Stepwise mutation of a minibinder against a bacterial DinB-like domain-containing protein

Target, a DinB-like domain-containing protein: MRVTDLNDTEFIPYFQPYINKLGDLILIDSLEDGLEKTINFFQSIPEEKLEFRYAEDKWTIKEIINHLIDSERVFCYRALRFSRQDKTALVGFNEDAYVLNSNANDRQLKALLEEYSLLRQATIIMYKSFNSEVLKLKGQAGSGMVSVRALGFLIAGHEKHHCEVIKERYL

Starting minibinder: QRYRPLSREQIIRALRQLLRHIEARRRRAERRGNDKKARDLAEFQEDAQEILDDLIQNGADPKEAQEELYDVMEDYIYYLN

Computed backbone of the complex, before any changes:
């Protein structure tokens, strides 16, 4: 499954710029990039930058990493339920409230990256278990419909977006 | 960057969905008294609405409209985060 296999009914337009960051990657490859490229990038960030905010109302780098972990857990939960043909409409989540209540700045980077790595490995195993029919299943999440494969690409594209933000605004 | 081309109708649908998303965030900012954020979001609404109007009323080229749409969307997600 490649990014170009997605059609515009498989995710809401708000997700399009995240998907656009992937070019035409294979789904599994896009997720696996995190286990080497993204972790190496986070490990390269100077210690003194980890709690830096480039503006008053913006997250620290630790809070961004925690947000990526939280978002991946939510996206995987949605993918799990839709893959099982569960028809329940799933609610969205308030990202700012999650970051506020995460206590991310008190966590060590090593601990955040350990959680990120273990979560991503579980995500990859789950997506490898899906056949092509399952990957196309859709469900209602937040403000619209999203497919199982679109959620996988969204994990990768959302992470790419935040890595770009860190590079451009924090470093 | 290259994208899969969208039809005029697909672009119109995307613009309408984007406008709904921005409106919801603007109302959240208003409820919290964040007037600067609400004004900034209103500007994103104006930008998206102009693209939509050009497609519906002025016969804008769908390829150019898609590029403009994606530029607005990218600026919007950077603004939110």

All structures and binding outcomes below were predicted by computation, and none was measured in an experiment.

(1) The first round combined Y3F, R25K and Y78L. In the starting binder, loop residue Y3 lay against target N20, R25 on helix 1 grazed target Y14, and Y78 on helix 3 contacted target H161 and V165 while hydrogen-bonding to E164. The variant was predicted to bind more weakly, so the starting design remained the incumbent. F3 still met target N20 and K25 brushed target D96, while L78 made only a backbone hydrogen bond to target R169. Losing the ring and hydroxyl of Y78 was a plausible cause, although no mutation was isolated.

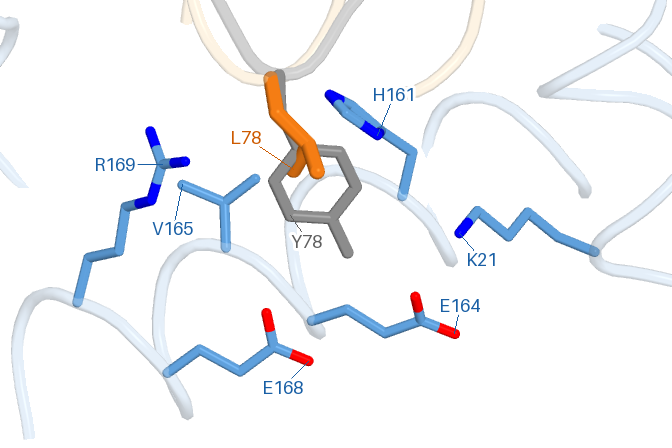
Y78L near target H161, E164, V165 and R169, with the old side chain gray, the new one orange and target residues blue. Only one of the repeated predictions is pictured each time, with dashes for its possible hydrogen bonds; the text counts only contacts that most of the models share.

(2) M73L replaced a helix 3 methionine that rested on target P13, Q16 and P17. Predicted affinity hardly moved, and the mutation was not kept. Leucine contacted target Y14 and P17, suggesting that another nonpolar side chain of similar size could serve this proline and tyrosine surface.

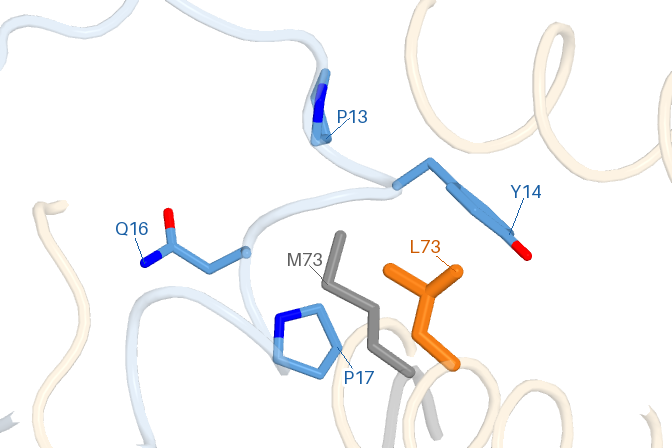
M73L beside target P13, Y14, Q16 and P17.

(3) M73R put arginine in place of the same methionine, next to target P13, Q16 and P17. The modelled interface deteriorated sharply, and the incumbent stood. The variant could not be placed reliably on the target. Since leucine had been tolerated, the likely problem was burying a long, charged side chain against a largely nonpolar patch.

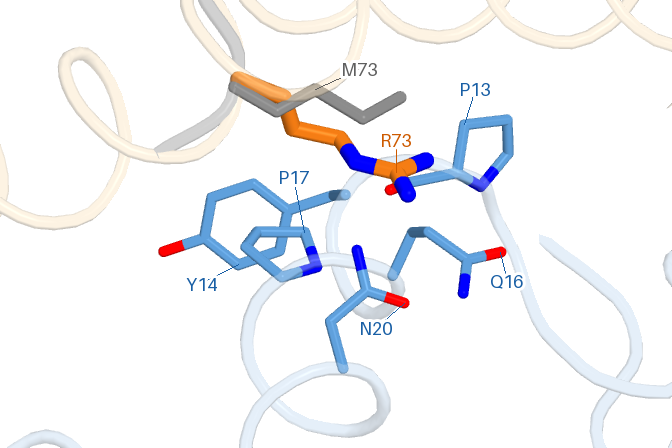
M73R laid onto the earlier pose, with target P13, Y14, Q16, P17 and N20.

(4) I77D altered a helix 3 isoleucine nestled among target Y14, P17, Y18 and H161. The mutation was predicted to be very harmful and was discarded. No dependable binding arrangement emerged. Aspartate probably removed important hydrophobic packing and would have had to shed water to sit among these rings.

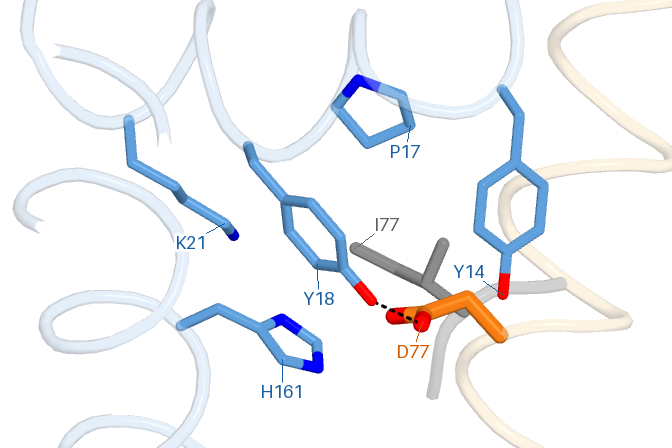
I77D with target Y14, P17, Y18, K21 and H161.

(5) H21A shortened a helix 1 histidine that leaned on target Y14. It was predicted to be harmless but brought no gain, and the incumbent stayed. Alanine made no stable target contact, while binder L18 picked up target Y14 and binder Q10 and R13 released target D8. The histidine apparently contributed little that could not be replaced.

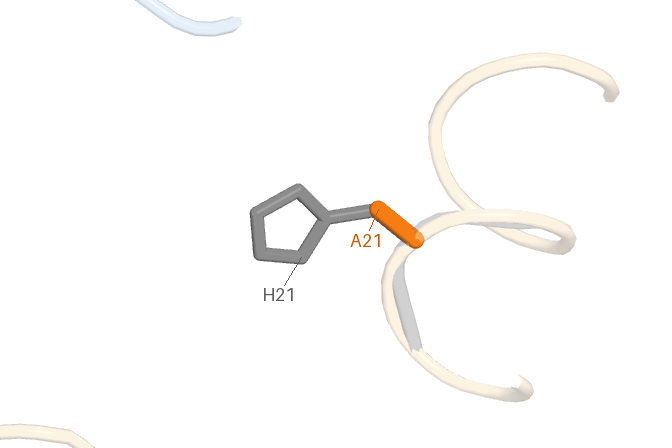
H21A, with the old binder laid onto the new pose.

(6) N81Q lengthened the binder's last residue, which touched target H162. The modelled interface was about as good as before, and asparagine was retained. Glutamine contacted target H161, H162 and V165, hydrogen-bonding to H162 and, through its backbone, to Y54. These added contacts brought no evident benefit, perhaps because ordering a flexible chain end has a cost.

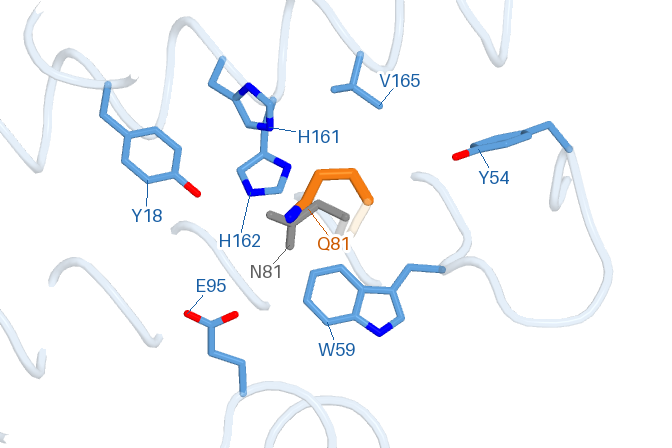
N81Q near target Y54, H161, H162 and V165.

(7) R28Y changed a helix 1 arginine that had no persistent contact with the target. Predicted affinity rose, and this variant became the incumbent. Tyrosine settled against target N94, D96 and A97, so its broad ring probably extended the interface. Elsewhere, binder L6 reached target P13 and binder Q17 hydrogen-bonded to the backbone of target S143, although the salt bridge from binder R13 to target D8 disappeared.

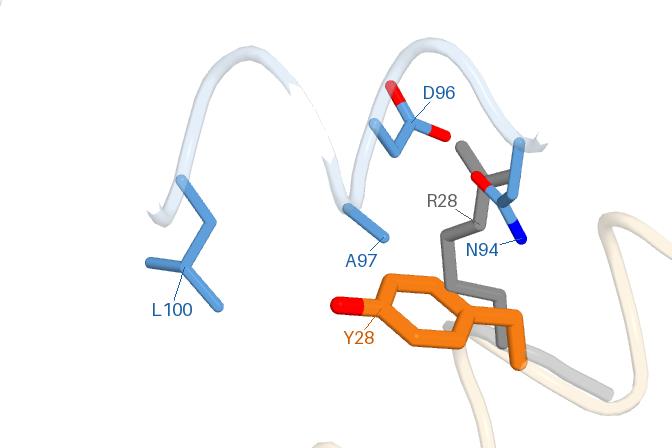
R28Y with target N94, D96, A97 and L100, the old binder laid onto the new pose.

(8) R4K exchanged one basic residue for another in the binder's N-terminal loop, where arginine lay against target D8 and F11. The modelled interface deteriorated, and R4 stayed. Lysine found no lasting partner, and binder L6, L18 and M73 lost contacts with target P13 or Y14. Charge alone seemed insufficient; arginine's flat guanidinium group may have helped seat the loop.

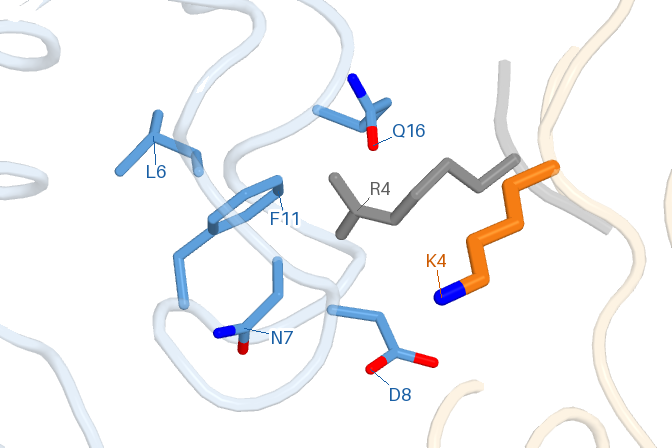
R4K near target L6, N7, D8, F11 and Q16.

(9) A14D introduced aspartate on helix 1, where alanine sat against target P13. Predicted affinity fell steeply, and the mutation was dropped. Aspartate still touched that proline, but binder Y3, L6 and Q17 lost their respective contacts with target Q16, P13 and S143. A larger, charged group against the nonpolar ring probably disturbed the surrounding fit.

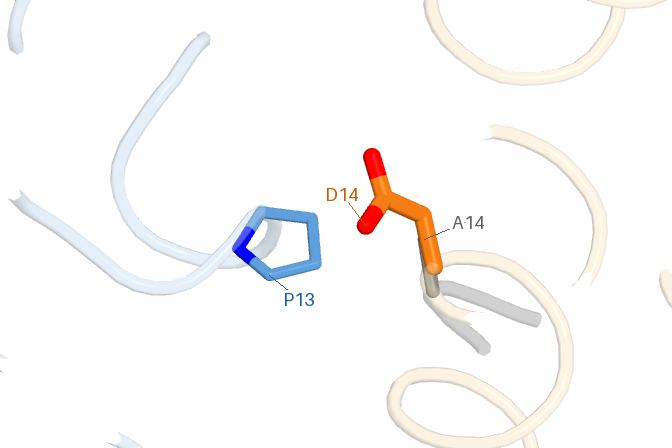
A14D beside target P13.

(10) H21I returned to the binder histidine resting on target Y14, this time with isoleucine. The variant was predicted to bind much more tightly and became the incumbent. Isoleucine contacted both target Y14 and S143. Binder R25 also gained a salt bridge to target D96, and binder N81 formed a main-chain hydrogen bond with target W59. Because alanine had made little difference in an earlier background, the gain probably came from added hydrophobic packing rather than simply from removing histidine.

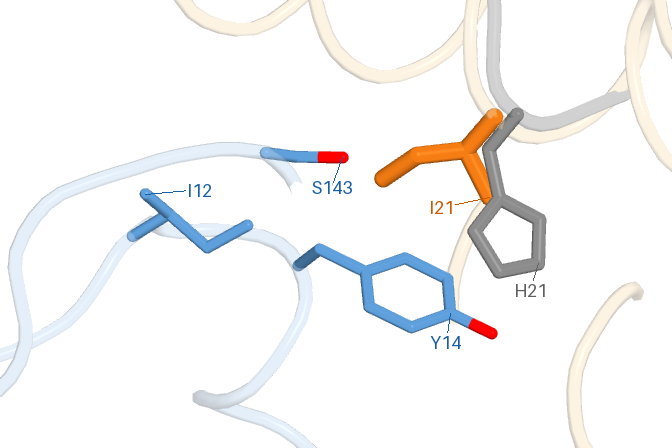
H21I with target I12, Y14 and S143.

(11) N34M replaced a binder loop asparagine that only skimmed target D57. Predicted binding was essentially unchanged, and the incumbent was kept. Methionine made fuller contact with that aspartate, but a nonpolar side chain presumably had little to gain from a charged partner.

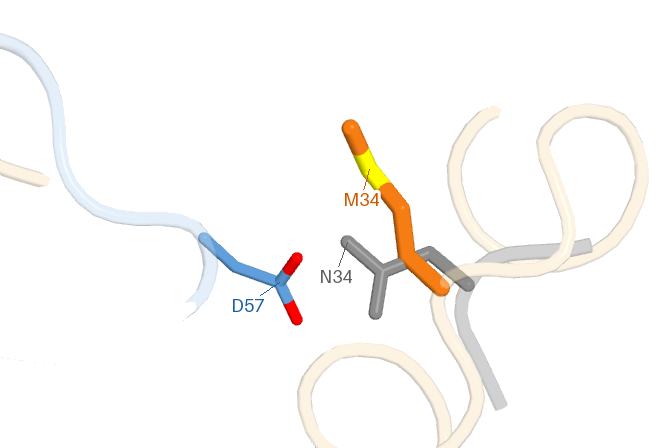
N34M beside target D57.

(12) This round combined R2Y, R25H and I77R. The backbone of binder R2 hydrogen-bonded to target N20, binder R25 formed salt bridges with target E95 and D96, and binder I77 sat among target Y14, Y18 and H161. Together the mutations were predicted to be severely harmful, and none was kept. The binder adopted a different pose, with Y2 at target E168, H25 at target S143, and R77 touching target Y14 and pairing with D96. As with I77D, a charge at position 77 may have disrupted a hydrophobic anchor, but the other mutations could have contributed.

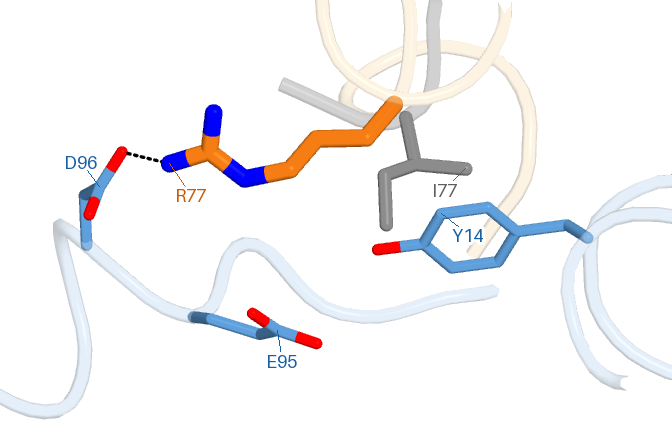
I77R with target Y14, E95 and D96, the old binder laid onto the new pose.

(13) R2K, Q66T and M73I were made together. Binder R2 had its backbone bond to target N20, Q66 on helix 3 had no stable target contact, and M73 covered target P13, Y14 and P17. The modelled interface improved, and all three mutations entered the incumbent. K2 scarcely reached target N20, T66 remained unengaged, and I73 contacted target Y14 and P17. Binder Y3 and Y70 both gained contact with target P17, and Y70 also with target P13. The compact isoleucine may have let these tyrosines close in, although its effect was not separated from the others.

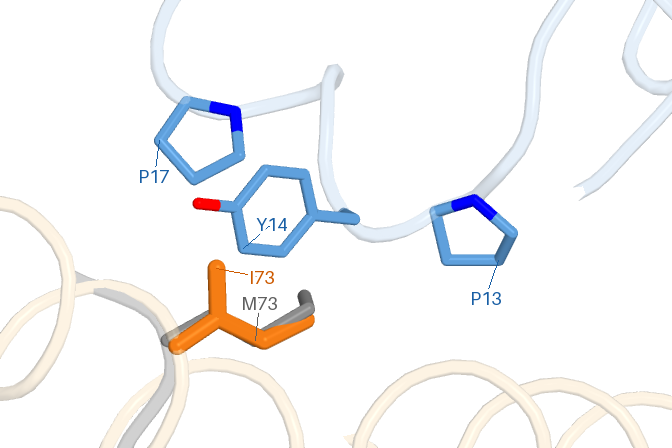
M73I beside target P13, Y14 and P17.

(14) Y70T substituted threonine for the helix 3 tyrosine spanning target P13, Q16 and P17. Predicted affinity fell, so tyrosine remained. Threonine made no consistent target contact, and binder I77 lost its backbone hydrogen bond to target H161. The shorter side chain probably could not cover the prolines as an aromatic ring had.

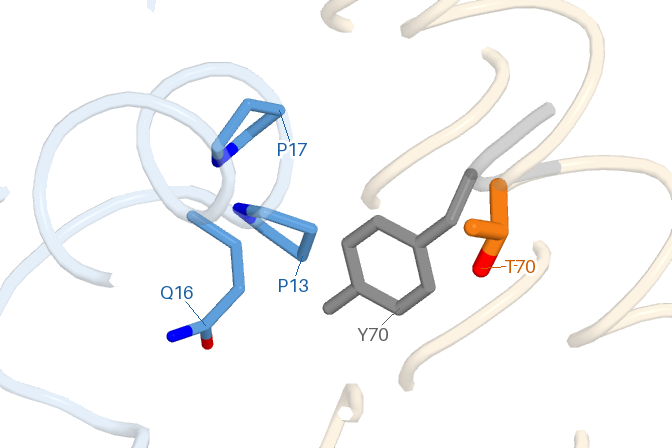
Y70T with target P13, Q16 and P17.

(15) R25Y changed the helix 1 arginine that formed salt bridges with target E95 and D96. The variant was predicted to bind more weakly and was set aside. Tyrosine lay against target N94 and E95, but neutral packing apparently did not compensate for lost charge pairing on this acidic patch.

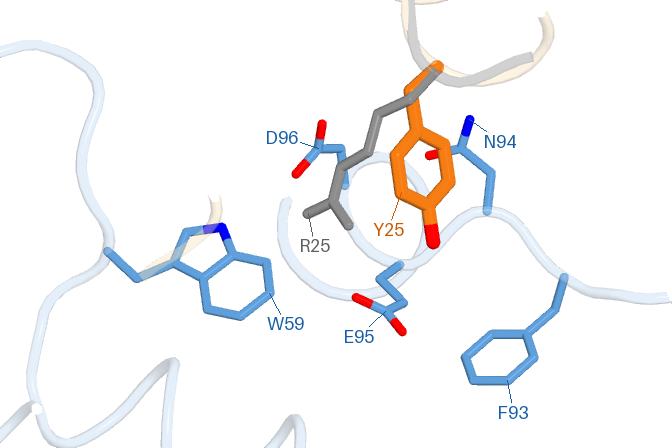
R25Y near target N94, E95 and D96.

(16) This round combined I11L, Y28F and L41A. Binder I11 on helix 1 and L41 on helix 2 had no regular target partners, whereas Y28 rested on target N94, D96 and A97. The set was predicted to be harmless, without displacing the incumbent. L11 and A41 stayed out of contact, and phenylalanine kept the tyrosine's partners. This suggested that the ring mattered more than the hydroxyl, though offsetting effects could not be excluded.

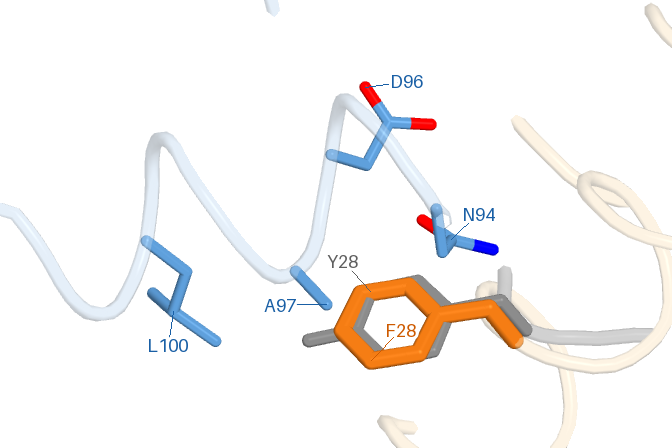
Y28F with target N94, D96, A97 and L100.

The best design came from round 13, carried R2K, H21I, R28Y, Q66T and M73I, and was predicted to bind far more tightly than the start, with a confidently modelled interface.

Final minibinder: QKYRPLSREQIIRALRQLLRIIEARRRYAERRGNDKKARDLAEFQEDAQEILDDLIQNGADPKEATEELYDVIEDYIYYLN

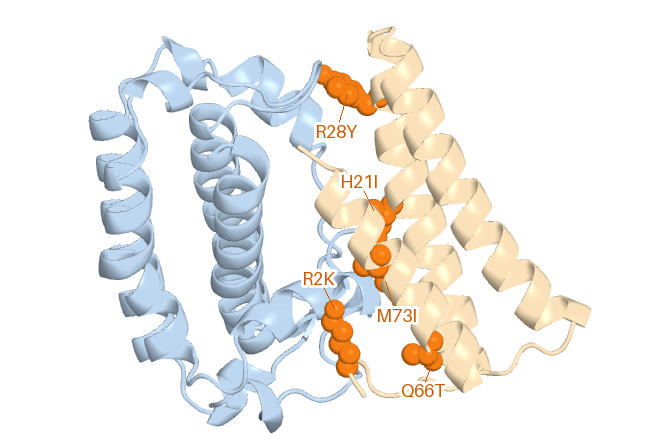
The final complex, with the target pale blue, the binder pale orange and side chains that differ from the start as orange spheres.

Overall, the predictions favored nonpolar coverage of target P13, Y14, P17 and Y18. On the binder, this meant a small alanine at 14, isoleucine at 21 and 77, a hydrophobic side chain at 73 and tyrosine at 70. Around target N94 to A97, they favored binder arginine at 25 for the acidic residues and an aromatic ring at 28. They also supported keeping binder R4 and, less certainly, Y78 against target H161, E164 and V165. The changes to avoid most were charged substitutions at binder positions 14, 73 and 77, while extra contacts from loop positions 34 and 81 offered no predicted advantage.